# Mutating a minibinder against a MoaD/ThiS family protein

The target was a MoaD/ThiS family protein from a Bacillota bacterium, one of a group of small sulfur carriers with a ubiquitin-like fold. The site spanned a face of its β-sheet, neighbouring loops and helices, and the C-terminal tail.

Target sequence: MKVKFFASIRDCAGVKEDTVAFSGTVGELLQFLSKRYGDSFRKAVLAGDQVSDRVIILVNGRNIVHLAGTDTVLGEEDEVSIFPVVAGG

Starting binder, 90 residues: ENKLKEAIKKGELSKEEVIFFFRVIAIYFGKGEGESLIKDLEELYDSDKKQAIELFVSQIESVAKSSGKGYSFEEFIDLLIELKDEEQKQ

In silico complex, binder last:
Amino acid sequence: MKVKFFASIRDCAGVKEDTVAFSGTVGELLQFLSKRYGDSFRKAVLAGDQVSDRVIILVNGRNIVHLAGTDTVLGEEDEVSIFPVVAGG
Amino acid sequence: ENKLKEAIKKGELSKEEVIFFFRVIAIYFGKGEGESLIKDLEELYDSDKKQAIELFVSQIESVAKSSGKGYSFEEFIDLLIELKDEEQKQ
């Protein structure tokens, strides 16, 4: 699967995109990526076991809030994009 | 004015419209992320218009929910139109 990182999320990941062999939920993906990129990335994208409310995650161009949120199921063929919210605090 | 609302529903926003309204959001509601996201949004629109518009819609939904005033999506669109009119006045 391809994962793309934008703005401050790109800064935390240190790359603008990555291709990973992964299947599971969005929450599991973020745990996997957090081990790969470190605690600054984890703090940006996760709140405990849930997707942080400070990021927007699109799966194949669809916001996960309109899917199953953190529990949205991902396959090897999916494309995930991660952005910070503009008005987050 | 219903033009913006209809364009959003149809996914028919121009690049200039998307960037203009995103910049309004960043100015009035942003916490410092605005310029980096605007640059990324410009590039995203050129490569994947549908995703760029969905990001814009997603940011509107996020701001409307987090504003503390309980704006619906539609009410926030009305606010953006009002702010656009104020910015165009001299």

All structures and binding outcomes were computed, and none was measured. Each round introduced several mutations into the running best and compared the variant with it.

## Round 1

With Glu12Thr and Ala26Ser, the binder was predicted to bind about as well as before. Binder position 12, in a loop, had no stable target contact with either side chain, and position 26 in helix 2 only grazed target Val86. The starting design remained the running best.

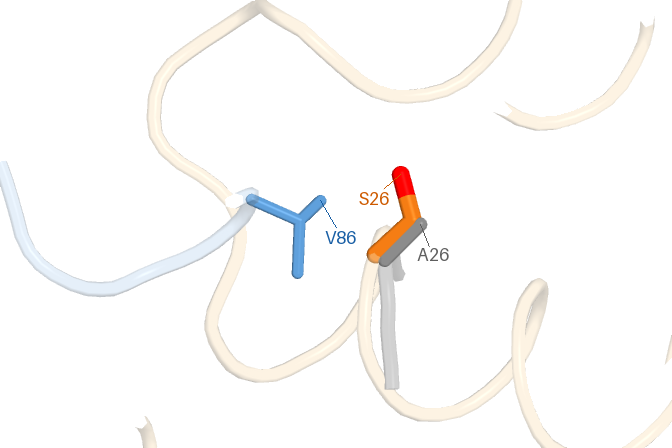
Ala26Ser near target Val86, with the old side chain gray, the new one orange and the target blue. Each close-up shows one of several predicted models, with close polar atoms joined by dashes; a bond that most other predictions lack is treated as absent in the text.

## Round 2

The variant carrying Glu33Tyr, Asp40Gly, Leu55Met and Gln59Met was predicted to bind far worse and could not be placed reliably on the target. Binder Glu33 had hydrogen-bonded to target Ser8, Asp40 had formed a salt bridge with target Arg10, and Leu55 had rested on target Ile56 and Phe83. The Gln59 amide had hydrogen-bonded to the target backbone at Pro84 and Val86, which methionine cannot reproduce. No single loss could be blamed.

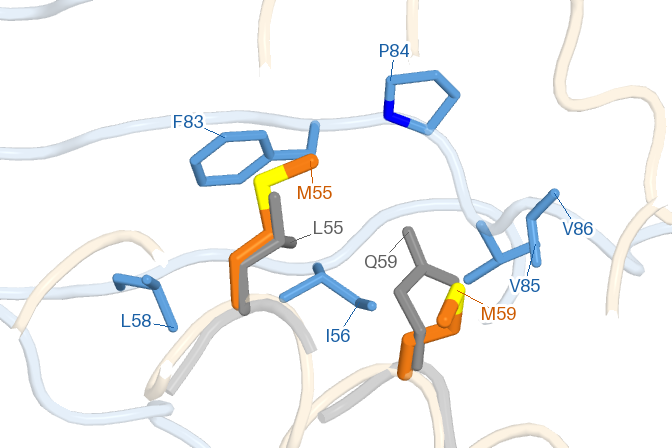
Gln59Met and Leu55Met, laid onto the earlier pose, with target Ile56, Phe83 and Pro84 to Val86.

## Round 3

Glu6Gln, Phe21Met, Ile38Val and Ser66Leu gave a design predicted to bind better. Only position 66, in binder helix 4, touched the target. Serine had just reached target Ala87, whereas leucine packed against target Asp53, Arg54, Val85 and Ala87. The larger nonpolar side chain probably helped by covering this patch, although it was not tested alone.

Binder Ser62 also settled against target Val85. A backbone hydrogen bond between binder Lys31 and target Val86 gave way to one between binder Phe29 and target Gly88. All four mutations were carried forward.

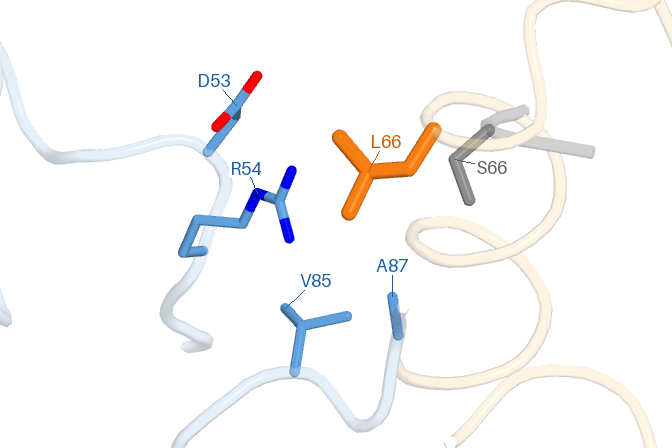
Ser66Leu with target Asp53, Arg54, Val85 and Ala87.

## Round 4

Combining Phe22Val, Leu37Val, Ser58Asn and Gln59Met produced a binder predicted to bind far worse, with no dependable pose. The valines shortened side chains that had covered target Val86 (from position 22) and target Ala7 and Pro84 (from position 37). Binder Ser58 had hydrogen-bonded to target Asn63, and Gln59 again lost its amide. Reduced packing and disturbed hydrogen bonding may both have contributed.

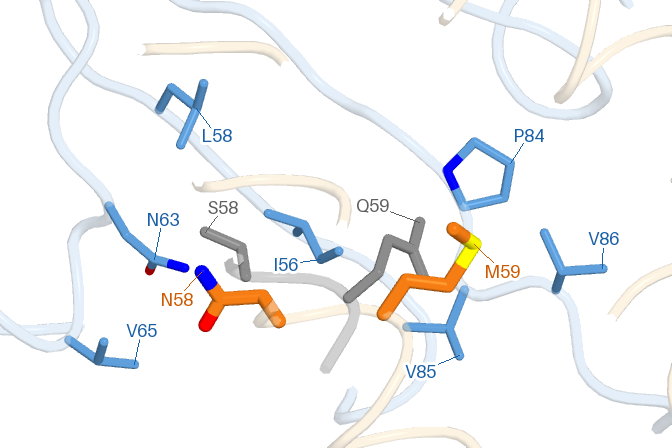
Gln59Met and Ser58Asn with target Ile56, Asn63 and Pro84 to Val86.

## Round 5

After Lys31Gly, Gln51Met, Val63Ala and Leu66Arg, the design was predicted to bind worse. Binder Arg66 formed a salt bridge with target Asp53 and hydrogen bonds to the tail backbone, but lay near the like-charged target Arg54 and gave up leucine's packing on target Val85. Binder positions 31 and 63 loosened their hold on the tail, and Met51 lacked glutamine's hydrogen bond to target Ser81. The new polar contacts apparently did not repay these losses.

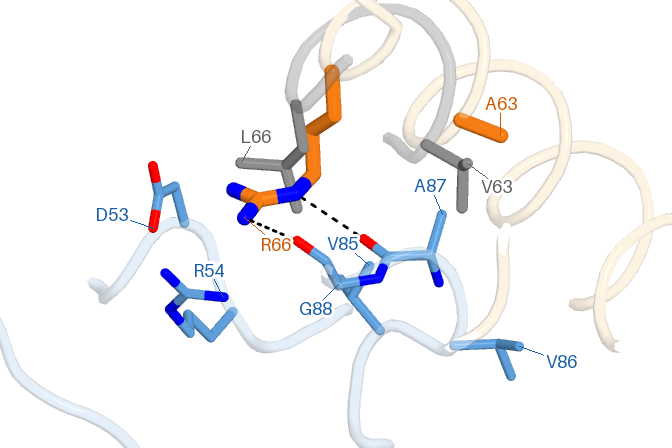
Leu66Arg and Val63Ala with target Asp53, Arg54 and Val85 to Gly88.

## Round 6

Lys31Phe, Leu44Val, Glu54Asp and Gln59Met were together predicted to make the design bind far worse, and its position on the target was uncertain. Binder Lys31 had lain against target Gly88, while the shortened residues 44 and 54 had reached target Phe83 and Leu58, respectively. Every variant containing Gln59Met had now lost its pose, which suggested a need for the amide without isolating it.

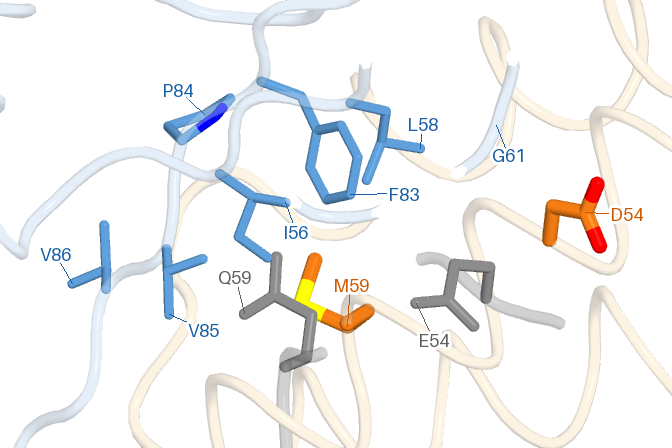
Gln59Met and Glu54Asp with target Ile56, Leu58 and Pro84 to Val86.

## Round 7

The pair Phe29His and Leu44Phe yielded a design predicted to bind far worse. Binder His29 kept the backbone hydrogen bond to target Gly88, and Phe44 packed on target Phe6 as well as Phe83. Elsewhere, binder Leu37 left target Pro84, and binder Asp48 approached the like-charged target Glu79. The larger ring may have shifted helix 3, but these contacts hardly explained so large a drop.

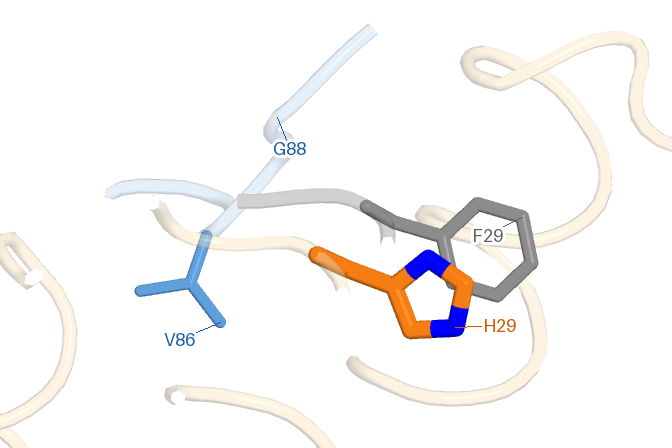
Phe29His with target Val86 and Gly88.

## Round 8

A binder with Lys31Arg, Glu54Met, Leu55Tyr and Leu66Arg was predicted to bind far worse. Binder Tyr55 kept target Phe83 but lost target Ile56, and neither position 51 nor position 54 still packed on target Leu58. Binder Arg66 again traded packing for a salt bridge with target Asp53, while Arg31 brought positive charge near target Arg54. Poorer coverage of the sheet and charge repulsion were plausible causes.

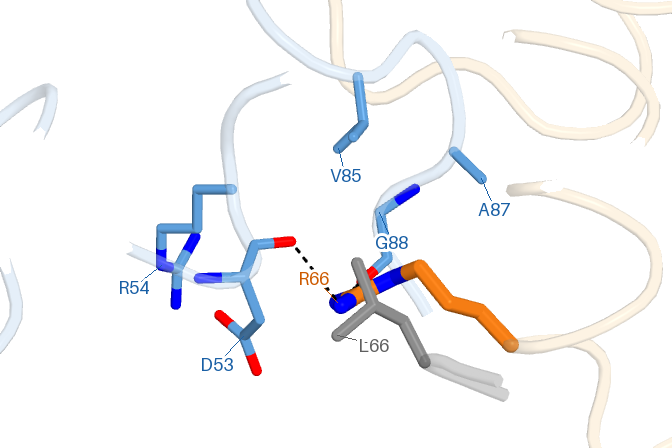
Leu66Arg with target Asp53, Arg54, Val85, Ala87 and Gly88.

## Round 9

With Gly34Lys and Ser36Glu, the binder was predicted to bind better. Ser36, in binder helix 3, had only brushed target Ala7 and Arg10. The longer glutamate packed on that alanine and formed a salt bridge with the arginine, despite lying near target Asp11. Binder loop position 34 grazed target Val86 before and after, so the salt bridge was the likelier source of the gain. Although binder Lys31 stopped packing on target Gly88, this variant became the running best.

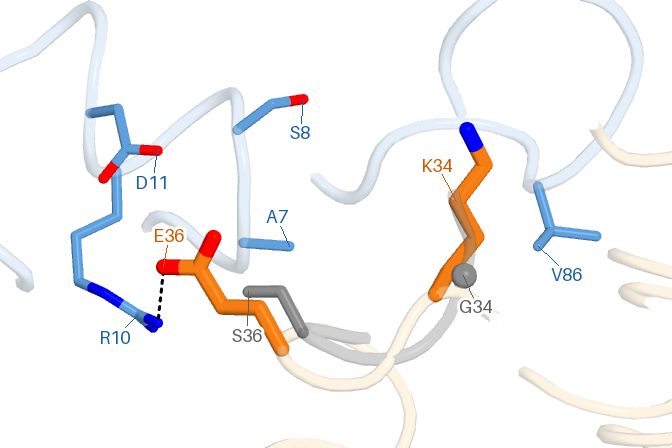
Ser36Glu and Gly34Lys with target Ala7, Arg10, Asp11 and Val86.

## Round 10

Phe29Leu, Lys31Leu, Leu44Gln and Glu54Asp left the design predicted to bind far worse and without a trustworthy pose. Binder Gln44 put a polar group where leucine had met the ring of target Phe83, and Asp54 shortened a side chain that had reached target Leu58. The other mutations fell beside the target's terminal glycines. Retaining binder Gln59 was evidently not enough to hold the modelled complex together.

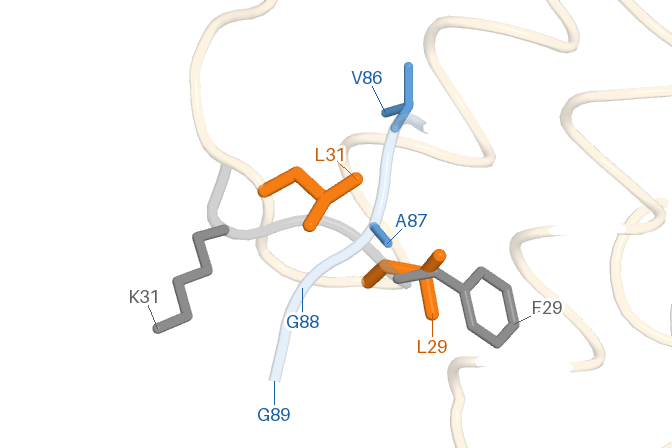
Lys31Leu and Phe29Leu with target Val86 to Gly89.

## Round 11

The variant with Lys34Phe, Glu54Thr, Leu55Trp and Val63Phe was predicted to bind far worse. Binder Phe34 had no lasting target contact. Thr54, Trp55 and Phe63 kept their predecessors' partners, but binder Leu66 lifted away from target Arg54 and Val85. The bulky rings may have prevented helix 4 from seating closely.

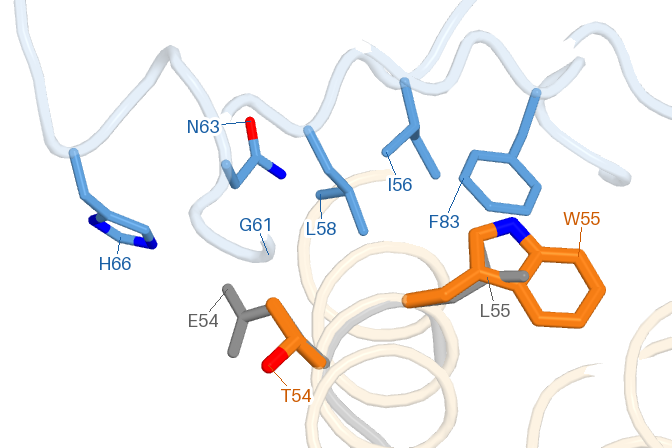
Leu55Trp and Glu54Thr with target Ile56, Leu58 and Phe83.

## Round 12

Gln51Met with Ser67His was predicted to bind worse. Binder Met51 still packed on target Leu58 and Gly61 but lost the hydrogen bond to target Ser81. Binder position 67 made no persistent target contact in either form. The missing bond was the visible difference, though an indirect effect of histidine could not be excluded.

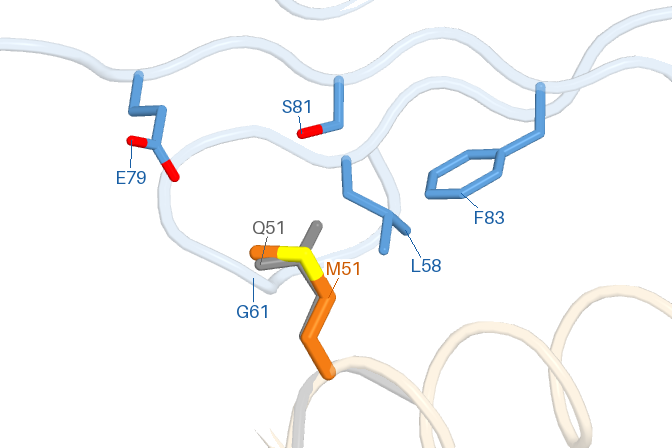
Gln51Met with target Leu58, Gly61 and Ser81.

## Round 13

A design bearing Phe22Leu, Gly30Ala, Lys31Gly and Lys34Asp was predicted to bind about equally well. Binder Leu22 preserved the packing on target Val86, which Ala30 and Leu37 now joined, although Leu37 left target Pro84. Binder Gly31 lost only a glancing contact, and reversing the charge at position 34 left its light touch unchanged. This stretch appeared tolerant, and the running best was retained.

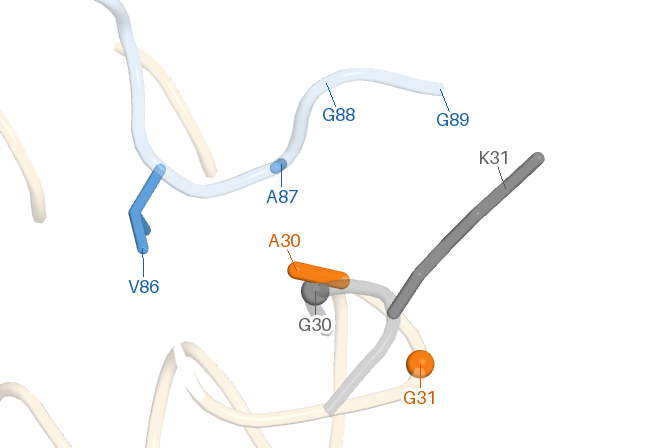
Gly30Ala and Lys31Gly with target Val86 to Gly89.

## Round 14

Leu37Ser and Gln51Met left predicted binding essentially unchanged. Binder Ser37 only skimmed target Ala7 and Pro84, where leucine had packed. Met51 kept target Leu58 but again lost the bond to target Ser81, while binder Lys31 regained target Gly88. Neither the leucine nor that hydrogen bond appeared essential, which weakened the simple reading of round 12. The mutations were not carried forward.

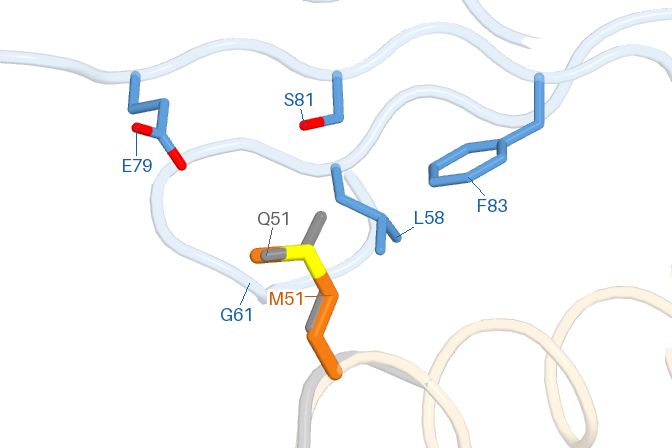
Gln51Met with target Leu58, Ser81 and Phe83.

## Round 15

Once Lys34Glu, Leu55Gln, Ser58Ala and Val63Ile were introduced, the binder was predicted to bind worse. Binder Gln55 lost target Ile56, Ala58 could not hydrogen-bond to target Asn63, and Ile63 only brushed the tail. Binder Leu44 also left target Phe83, and Gln51 and Glu54 left target Leu58. This loosening across the sheet probably outweighed gains such as binder Glu34 packing on target Val86.

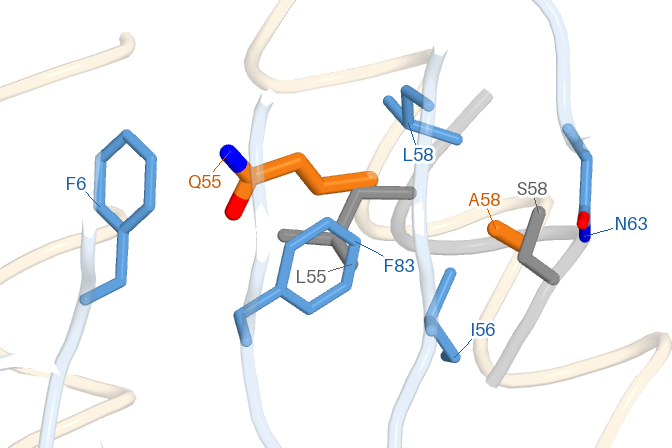
Leu55Gln and Ser58Ala with target Ile56, Asn63 and Phe83.

## Round 16

Phe22Trp and Glu54Thr gave a variant predicted to bind worse. Binder Trp22 still lay on target Val86 and Thr54 on target Leu58, while binder Lys31 regained target Gly88. The contacts did not explain the decline, although a β-branched threonine is generally less suited to a helix than glutamate.

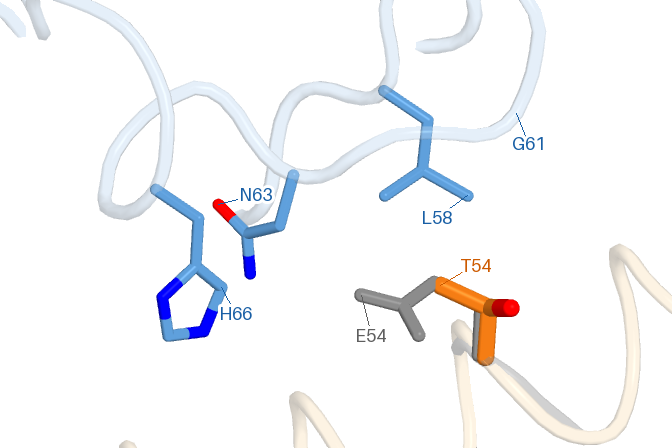
Glu54Thr with target Leu58, Gly61, Asn63 and His66.

## Round 17

The combination of Phe22Ile, Phe29Tyr, Ser58Val and Gln59Leu was predicted to bind far worse, and no convincing pose emerged. Both helix 2 mutations altered residues that had contacted the target's tail. In helix 4, nonpolar side chains replaced those that had hydrogen-bonded to target Asn63 and the tail backbone. As with methionine at binder position 59, the result was consistent with a need for polar partners there.

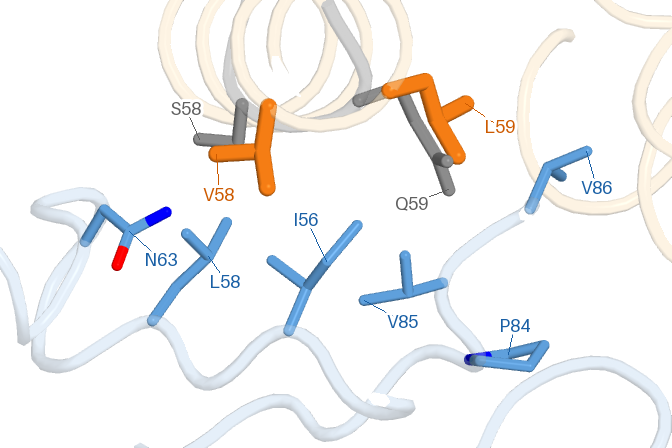
Gln59Leu and Ser58Val with target Ile56, Asn63 and Pro84 to Val86.

## Round 18

With Leu37Val and Gln59Asn, the design was predicted to bind worse. Binder Asn59 kept the hydrogen bond to the target's Val86 backbone but lost the one to Pro84, along with packing on target Val85. Binder Val37 retained target Ala7 but not Pro84. Because serine had been tolerated at position 37, the shorter reach of the amide was the more likely cause.

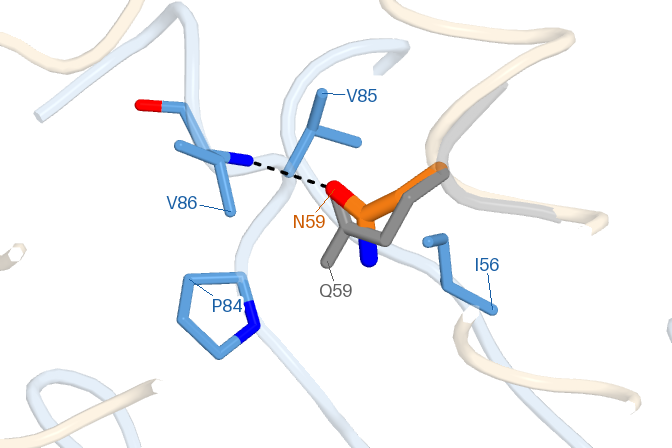
Gln59Asn with target Ile56 and Pro84 to Val86.

## Round 19

Phe29Val together with Asp40Glu was predicted to bind far worse. Binder Val29 packed on target Ala87, but the backbone hydrogen bond to target Gly88 disappeared. Binder Glu40 kept target Phe6 and the salt bridge with target Arg10, yet lost the hydrogen bond to the target's Ala7 backbone. Either loss may have mattered, and preserving the charge did not rescue the variant.

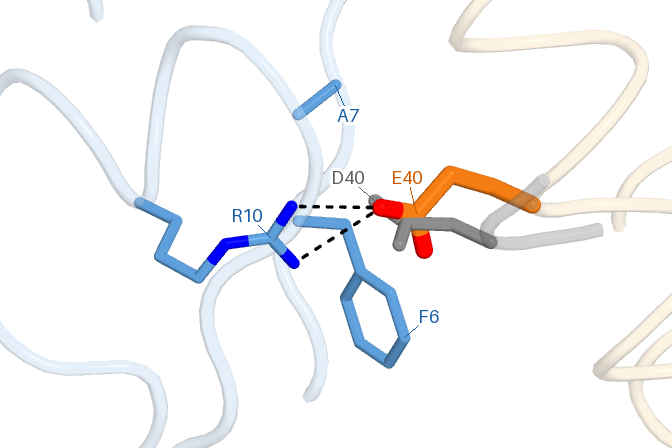
Asp40Glu with target Phe6, Ala7 and Arg10.

## The final design and what the target favors

The best design came from round 9 and carried Glu6Gln, Phe21Met, Gly34Lys, Ser36Glu, Ile38Val and Ser66Leu. It had a confidently modelled interface and was predicted to bind far better than the starting design.

Final sequence: ENKLKQAIKKGELSKEEVIFMFRVIAIYFGKGEKEELVKDLEELYDSDKKQAIELFVSQIESVAKLSGKGYSFEEFIDLLIELKDEEQKQ

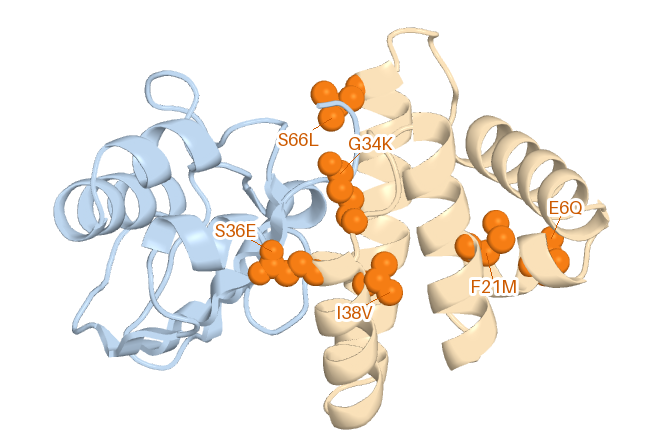
The final complex, with the target pale blue, the binder pale orange and side chains differing from the start as orange spheres.

The predictions favored medium-sized nonpolar side chains over the target's hydrophobic surface: binder Leu44 and Leu55 on target Phe83, with Leu55 also covering Ile56, and binder Val63 and Leu66 along the tail. Phenylalanine or leucine at binder position 22 suited target Val86.

They also favored polar groups of the right length. Binder Gln59 reached the tail backbone at both Pro84 and Val86, and binder Ser58 paired with target Asn63. Binder Glu36 and Asp40 together engaged target Arg10, with the aspartate also bonding to the target's Ala7 backbone. Binder Phe29 and Glu54 were best retained, since every variant altering either fared worse, though the role of their side chains was unclear. Binder positions 31, 34, 37 and 51 tolerated some change.

Because mutations came in groups, the warnings remained inferences. The predictions disfavored nonpolar or shorter residues at binder position 59, aromatic or polar replacements for Leu44 and Leu55, and arginine at position 66 beside target Arg54. Both improvements included extending a marginal serine into a complementary contact while leaving the central side chains intact.